# Exploring a nanobody against a Streptomyces CSD protein

The target is a CSD domain-containing protein from Streptomyces.

Target sequence: MDGRSKGFVHSFNRAGGYGFVVPLGSEEQIWFSAEDIEGEDRALSEGQQVSFVLVLGDGRFEAKELRA

Starting nanobody, numbered sequentially rather than by an antibody scheme: QVQLVESGGGLVQPGGSLRLSCVASGFTFSPNIFILSGWFRQAPGKEREGLSRITSGGGGSTSYSDSVKGRFTISRDNAKNTVYLQMNSLKPEDTAVYYCARADIPLITGAVALYWGQGTQVTVSS

Structure prediction before any mutation:
């Protein structure tokens, strides 16, 4: 059973291929790779509502399977 | 309010063992909350490294980084609200501050509560 979380895109760096989401209930910015954005464009906009799977990554919490 | 407190660090010789504990206090147990727990470490001048992860789901899923697989074992005691890291065959390169981390994700809302411990020093030296 995977816990899916909700949040808002804080920032997305198109050239760098990464961004940060702020989950509901937290002030922490959670890193994500553009490769983990679902959909053809693999892009998100600042302020966009998303859902995602929270994981413990290599050095931080990370978001995967991001859906808008 | 949840607090995570690590203990069990210290000085140990190469080849030795230590068991770290991460006690969560202030929790109200709920089967409707998905819990993701894990251990990280950070040596001076290096980036923080994820070591091991455990989930609260049925049976609990674990995983390990290649650097510690086979030497370290994560486990959980739900009755004591404690996550452990058993560290065997310790090497000087395991010297670091060790942190536990936890995310609580209520299944209905999908909100996230994140917690970090303050860390415990592990030093492996002859």
């Amino acid at each position: 059973m995977d816990g899916r979380s909700k949040g808002f895109v804080h920032s997305f760096n198109r050239a760098g291929g990464y961004g940060f989401v702020v989950p509901l209930g937290s002030e922490e910015q959670i890193w994500f790779s553009a490769e983990d954005i679902e959909g053809e464009d693999r892009a998100l906009s600042e302020g966009q509502q998303v859902s995602f799977v929270l994981v413990l990554g290599d050095g931080r919490f990370e978001a995967k399977e991001l859906r808008a | 309010q949840v607090q995570l407190v690590e203990s069990g660090g210290g000085l140990v010789q190469p080849g030795g063992s230590l068991r770290l504990s991460c006690v969560a206090s202030g929790f109200t147990f709920s089967p409707n909350i998905f819990i993701l727990s894990g251990w990280f470490r950070q040596a001076p001048g290096k980036e923080r490294e994820g070591l091991s992860r455990i989930t609260s789901g049925g049976g609990g899923s674990t995983s390990y980084s290649d650097s510690v697989k086979g030497r370290f074992t994560i486990s959980r005691d739900n009755a004591k609200n404690t996550v452990y890291l058993q560290m065997n065959s310790l090497k000087p390169e395991d010297t670091a501050v060790y942190y536990c981390a936890r995310a609580d994700i209520p299944l209905i809302t999908g909100a996230v509560a994140l917690y970090w411990g303050q860390g415990t020093q592990v030093t492996v030296s002859s």

All structures and binding outcomes here are computed predictions, and none comes from an experiment.

## Round 1

What does I33T + F34Q do to the starting design? In the binder's CDR1, Phe34 rests on target Gly3, while Ile33 makes no lasting contact.

Prediction: The design ranks better and becomes the template for further changes. Gln34 hydrogen-bonds to the backbone of target Gly3, and binder Val112 gains contact with target Leu54. An amide may suit this loop's accessible backbone, though Thr33 could also contribute.

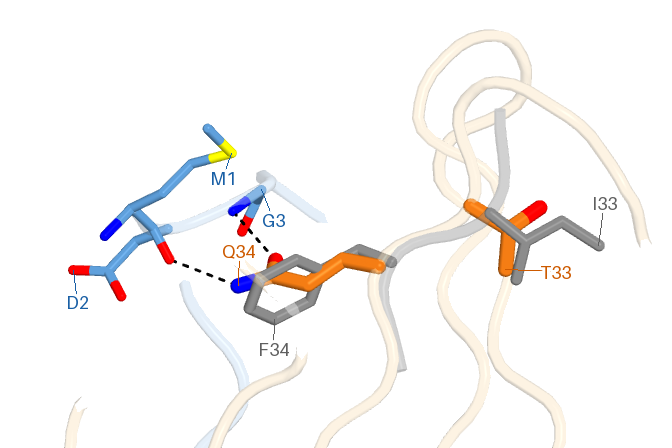
F34Q and I33T near target Met1, Asp2 and Gly3, with old side chains gray, new ones orange and target residues blue. Dashes in these pictures mark polar contacts in a single prediction; the text follows the consensus of the predictions, so the two can differ.

## Round 2

How does G110F + L114F fare in CDR3? Gly110 shares a backbone hydrogen bond with target Lys6, and Leu114 touches target Glu28 and Phe61.

Prediction: It ranks worse, so the template stays. Phe110 keeps the bond and lies against target Ser5 and Lys6, while Phe114 spreads over target Pro23, Ser26, Glu28, Ile30, Leu54 and Phe61. Binder Leu36 gains target Phe61, and binder Val112 loses target Leu54. The broader contacts do not explain the decline.

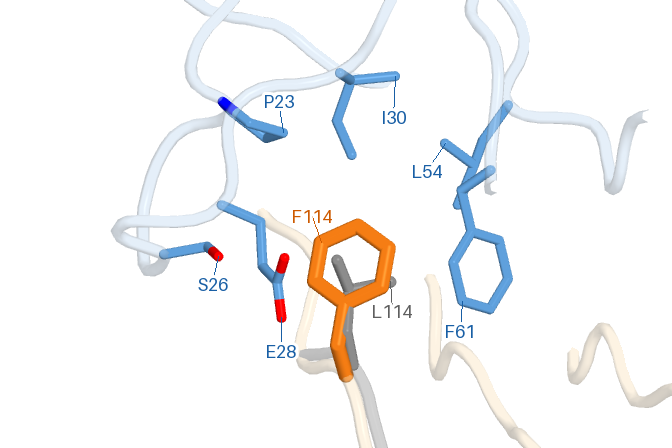
L114F among target Pro23, Ile30, Leu54 and Phe61.

## Round 3

What follows from L36F + I105Q + A111Y? Leu36 and Ile105 both touch target Leu54, and Ala111 meets target Leu24.

Prediction: The modelled interface deteriorates sharply, and the changes are dropped. The binder can no longer be placed reliably. Crowding by the rings or a polar group beside target Leu54 could be responsible.

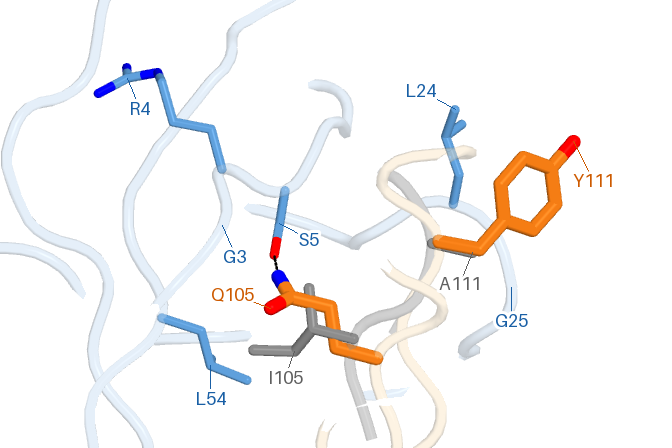
I105Q and A111Y with target Leu24 and Leu54.

## Round 4

Where does S30N + G110F + L114F rank? Ser30 has no regular partner, Gly110 bonds to the backbone of target Lys6, and Leu114 meets target Glu28 and Phe61.

Prediction: It ranks worse than the template, which is retained. The contacts match those of round 2, and Asn30, with no stable contact, does not rescue the phenylalanine pair.

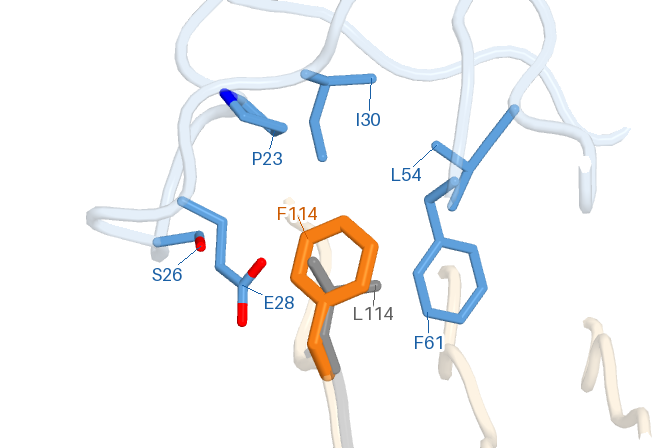
L114F beside target Ser26, Glu28, Ile30 and Phe61.

## Round 5

What is the effect of S37D + R102F? Ser37 only grazes target Leu56, as Arg102 does target Phe61.

Prediction: The pair is expected to reduce affinity greatly and is discarded. Both contacts remain marginal and offer no explanation. The changes might disturb the binder's own loop structure.

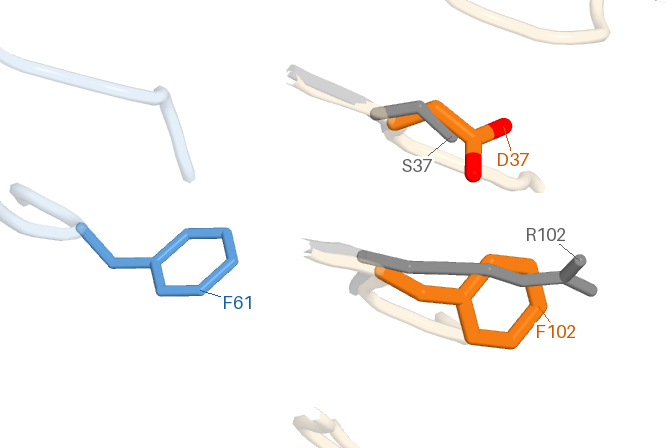
S37D and R102F with target Phe61.

## Round 6

What happens with P106D + G110F + L114F? Pro106 makes no persistent contact, Gly110 pairs with the backbone of target Lys6, and Leu114 touches target Glu28 and Phe61.

Prediction: The modelled interface improves, and all three changes enter the template. The phenylalanines sit as in round 2, and binder Gly50 gains a backbone hydrogen bond with target Asp58. Only P106D separates this design from that one, yet Asp106 has no steady partner. It probably acts indirectly, perhaps by letting CDR3 relax around the rings.

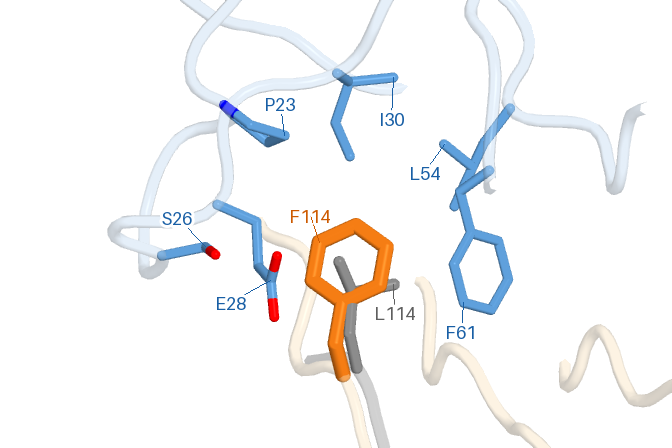
L114F against target Pro23, Glu28, Leu54 and Phe61.

## Round 7

How does the template respond to F110T + V112Y? Phe110 lies on target Ser5 and Lys6, and Val112 on target Pro23. Their backbones bond to target Lys6 and Leu24, respectively.

Prediction: The variant ranks far worse and is set aside. No dependable binding arrangement emerges. Tyrosine may be too large for this closely paired stretch, and losing the ring at 110 may add to the cost.

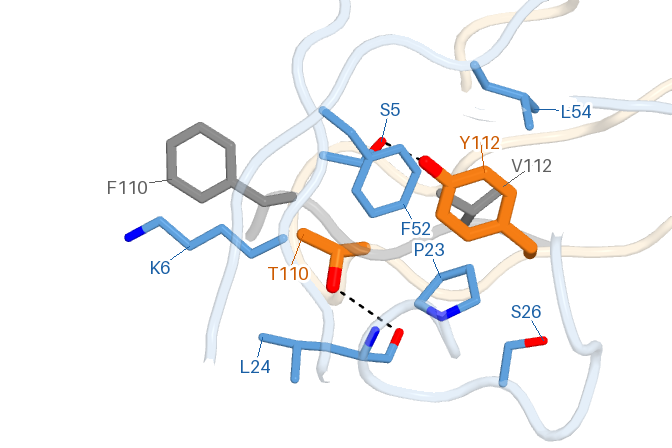
V112Y and F110T near target Ser5, Lys6, Pro23 and Leu24.

## Round 8

What comes of S37F + F110R? Ser37 brushes target Leu56, and Phe110 covers target Ser5 and Lys6.

Prediction: These changes are expected to reduce affinity substantially, leaving the template as it is. Arg110 preserves the packing and backbone bond but brings a positive charge close to target Lys6, while Phe37 finds no stable contact. Charge repulsion and bulk at 37 are both plausible causes.

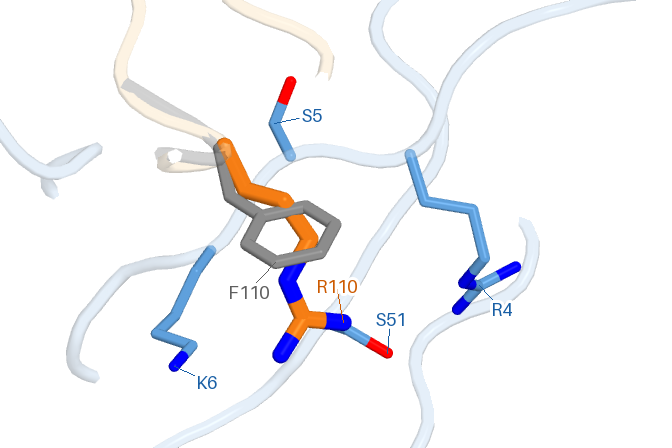
F110R beside target Arg4, Ser5 and Lys6.

## Round 9

What does L36V + F110H bring? Leu36 now touches target Leu54, Val55, Leu56 and Phe61, and Phe110 rests on target Ser5 and Lys6.

Prediction: The modelled interface deteriorates markedly, and neither change is kept. His110 retains the old contacts and adds a hydrogen bond to the backbone of target Arg4. However, Val36 scarcely reaches target Leu54 and Phe61, and binder Arg53 loses its bond to target Leu56. Lost hydrophobic packing may outweigh the new bond.

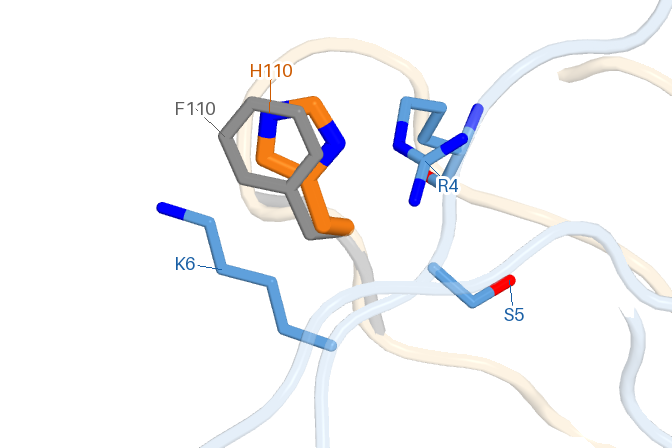
F110H alongside target Arg4, Ser5 and Lys6.

## Round 10

How does G38Y + A103I + I105N compare? Gly38 skims target Leu56, Ala103 meets target Phe61, and Ile105 meets target Leu54.

Prediction: It ranks far worse and is not adopted. Tyr38 and Ile103 both engage target Leu54 and Phe61, and Asn105 hydrogen-bonds to target Arg4 and Ser5. But the binder shifts, and its Leu36 loses target Leu54, Val55 and Leu56. The added bulk may prop it off that strand.

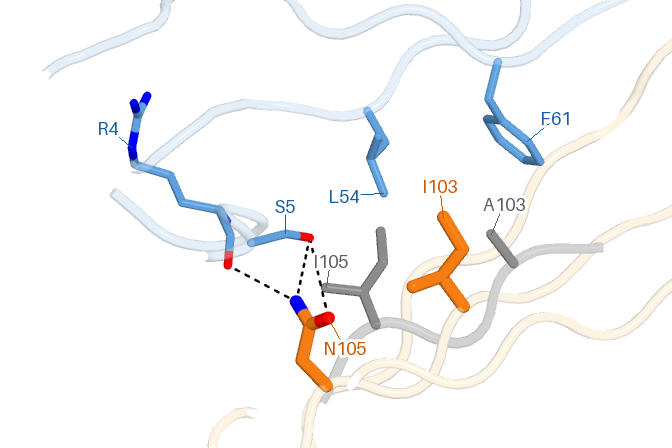
I105N and A103I with target Arg4, Ser5, Leu54 and Phe61.

## Round 11

What about S37N + G58P + A101D? Ser37 lightly touches target Leu56, Gly58 has no consistent partner, and Ala101 sits against target Phe61.

Prediction: The combination ranks worse, and the template holds. Asp101 still meets target Phe61, and target Asp2 gains a salt bridge with binder Arg53 and a hydrogen bond with binder Thr55. Binder Trp116 loses target Phe61, however, and bonds to the backbone of target Leu56 and Asp58 disappear. A carboxylate may be a poor neighbour for that aromatic ring.

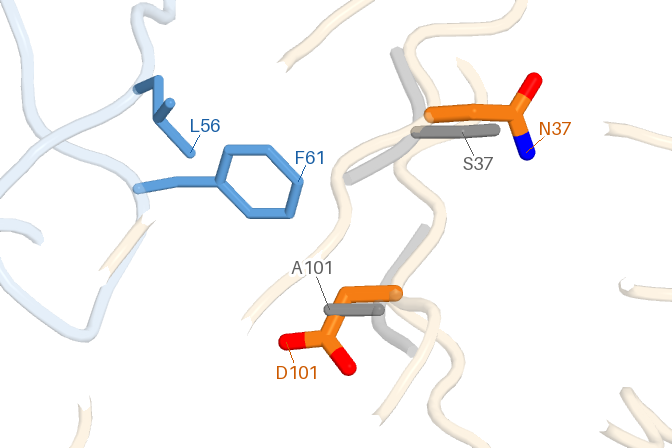
A101D and S37N near target Leu56 and Phe61.

## Round 12

What results from Q34I + F110G + F114L? Gln34 bonds to the backbone of target Met1 and Gly3 and touches target Asp2. Phe110 covers target Ser5 and Lys6, and Phe114 the patch around target Ile30.

Prediction: The changes are expected to reduce affinity and are left out. Ile34 only skims target Gly3, Gly110 keeps just its backbone bond, and Leu114 reaches only target Glu28 and Phe61. Binder Arg53 also loses its bond to target Leu56. Any of these losses could matter.

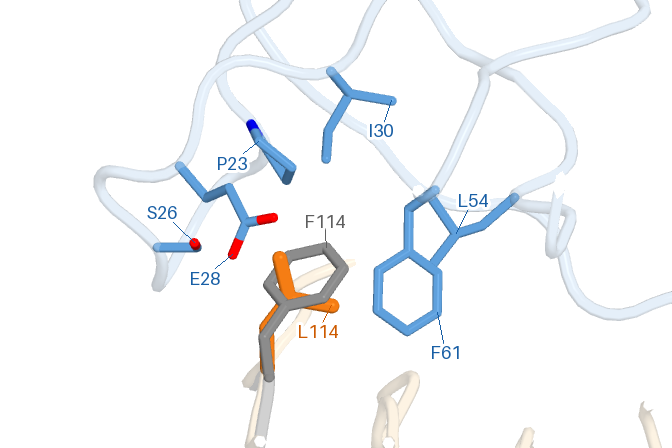
F114L among target Pro23, Glu28, Ile30 and Phe61.

## Round 13

How does S30N + R53Q perform? Ser30 lacks a lasting contact, while Arg53 in CDR2 leans on target Leu56 and hydrogen-bonds to its backbone.

Prediction: The pair is expected to enhance affinity, and both changes join the template. Gln53 makes the same contacts as arginine, Asn30 has no steady partner, and binder Leu36 loses target Leu56, so the contacts do not explain the gain. A neutral donor may be easier to bury beside a leucine, but its effect is not isolated.

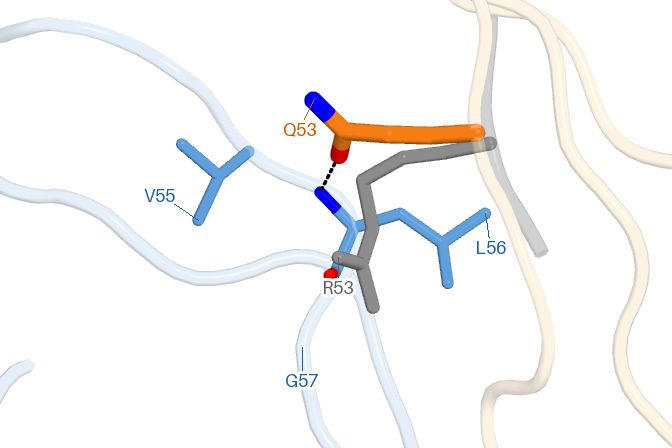
R53Q beside target Val55, Leu56 and Gly57.

## Round 14

What does Q53R + F110G do? Gln53 touches and bonds to target Leu56, and Phe110 lies along target Ser5 and Lys6.

Prediction: The modelled interface deteriorates, so the template is unchanged. Arg53 touches target Leu56 without the hydrogen bond, and Gly110 keeps its backbone bond without the packing. Either loss may contribute.

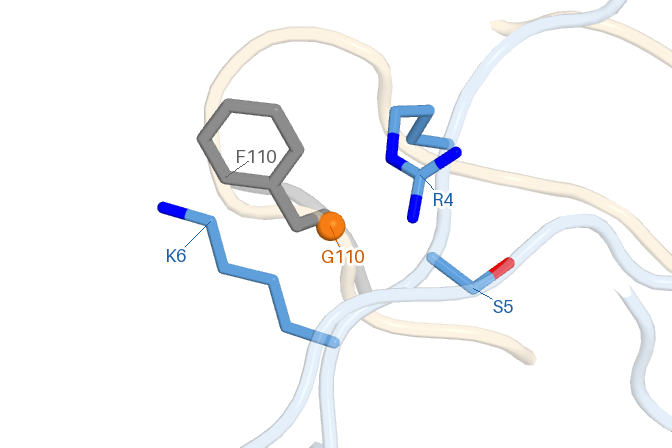
F110G next to target Arg4, Ser5 and Lys6.

## Round 15

Where does P31S + Q53R lead? Pro31 has no regular contact, and Gln53 rests on target Leu56 and bonds to its backbone.

Prediction: The design ranks worse and is not carried forward. Ser31 gains no partner, and Arg53 again lacks the hydrogen bond. This supports a preference for glutamine at 53, although every comparison includes a second change.

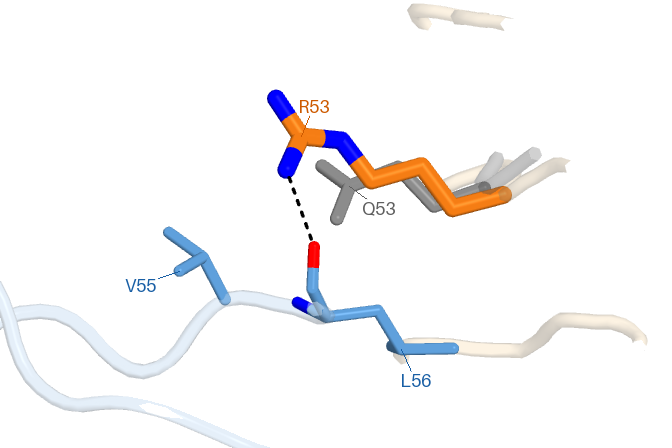
Q53R with target Val55 and Leu56.

## Round 16

What is the outcome of Q34H + A101S + A103W? Gln34 touches target Asp2 and bonds to target Gly3, while both alanines sit against target Phe61.

Prediction: A far worse ranking leaves the template in place. Trp103 reaches target Glu28, Ile30, Leu54 and Phe61, but Ser101 hardly meets that phenylalanine, and His34 touches target Gly3 without bonding. Binder Leu36 loses target Val55, and binder Phe40 loses target Gly59 and Arg60. The tryptophan may wedge the surfaces apart.

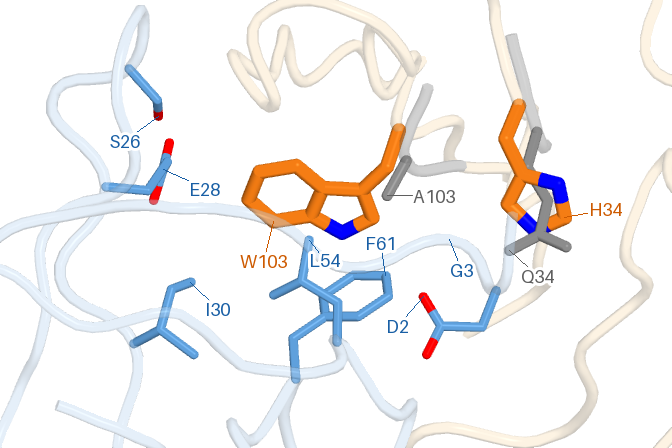
A103W and Q34H near target Asp2, Gly3, Ile30 and Phe61.

## Round 17

How does G38W + L107H + A111L turn out? Gly38 and Leu107 only brush target Leu56 and Gly3, respectively, and Ala111 touches target Leu24.

Prediction: The modelled interface deteriorates severely, and the changes are discarded. Trp38 meets target Leu54, Leu56 and Phe61, Leu111 keeps target Leu24, and His107 has no stable contact. Binder Leu36 loses target Val55 and Phe61, and binder Arg48 its bond to target Gly59. As in round 10, a ring at 38 may displace existing packing.

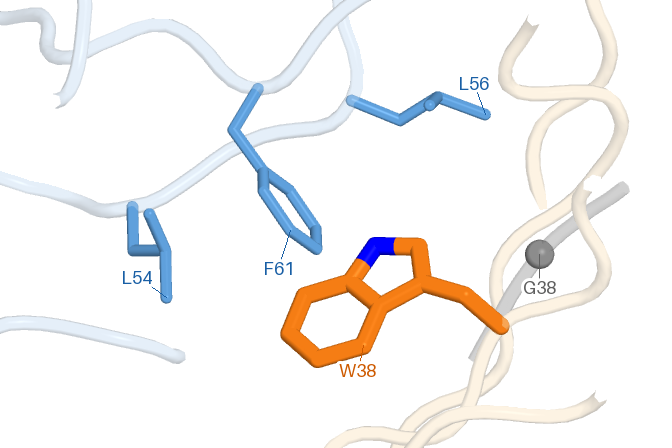
G38W against target Leu54, Leu56 and Phe61.

## Round 18

What happens with Q34N + L36I? Gln34 engages target Asp2 and Gly3, and Leu36 contacts target Leu54, Val55 and Phe61.

Prediction: Though conservative, the pair is expected to reduce affinity greatly and is dropped. Asn34 loses the hydrogen bond and only grazes its neighbours, while Ile36 keeps just target Leu54. Reach probably matters, since asparagine is shorter than glutamine and isoleucine branches nearer the backbone than leucine.

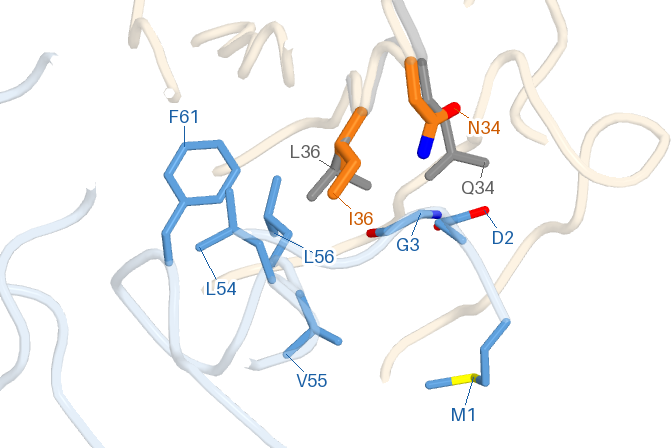
L36I and Q34N with target Asp2, Gly3, Leu54, Val55 and Phe61.

## Round 19

What does F110D + F114W yield? Phe110 rests on target Ser5 and Lys6, and Phe114 spans a patch including target Pro23, Ile30, Leu54 and Phe61.

Prediction: It ranks far worse, and the template stands. The binder has no reliable placement from which to read contacts. Tryptophan may overfill the patch, or aspartate may replace the packing at 110 poorly.

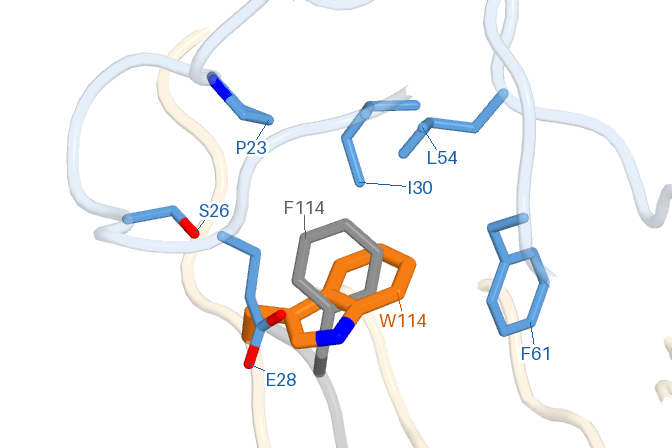
F114W among target Pro23, Ile30, Leu54 and Phe61.

## Which design ranks best overall?

The template from round 13 ranks far better than the start and has a confidently predicted interface. It carries S30N + I33T + F34Q + R53Q + P106D + G110F + L114F.

Final sequence: QVQLVESGGGLVQPGGSLRLSCVASGFTFNPNTQILSGWFRQAPGKEREGLSQITSGGGGSTSYSDSVKGRFTISRDNAKNTVYLQMNSLKPEDTAVYYCARADIDLITFAVAFYWGQGTQVTVSS

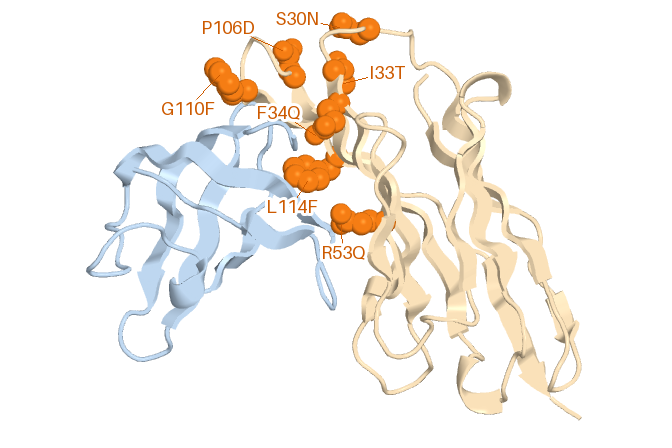
The final complex, with the target pale blue, the binder pale orange and side chains that differ from the start as orange spheres.

## What does this target want from a binder?

The predictions favor closely fitted hydrophobic cover for target Leu54, Val55, Leu56 and Phe61. The binder supplies it through Leu36, Phe40, Ile105, Phe114 and Trp116, with small residues at 38, 101 and 103. Phe110 adds packing on target Ser5 and Lys6, but the Phe110 and Phe114 pair is favored only when Asp106 accompanies it.

Around this core, they favor hydrogen bonds to the target's backbone. Binder Gln34 and Gln53 offer long, neutral amides to target Gly3 and Leu56, and binder Arg48 reaches target Gly59. The binder's backbone at 50, 110 and 112 pairs with target Asp58, Lys6 and Leu24.

Because the changes come in groups, the cautions are tentative. The predictions disfavor binders with bulk at 38, 103 or 112, polar residues at 101 or 105, replacements for Leu36 or Ser37, or a charge at 110. Extra contacts alone do not ensure a better ranking, especially when they displace existing packing.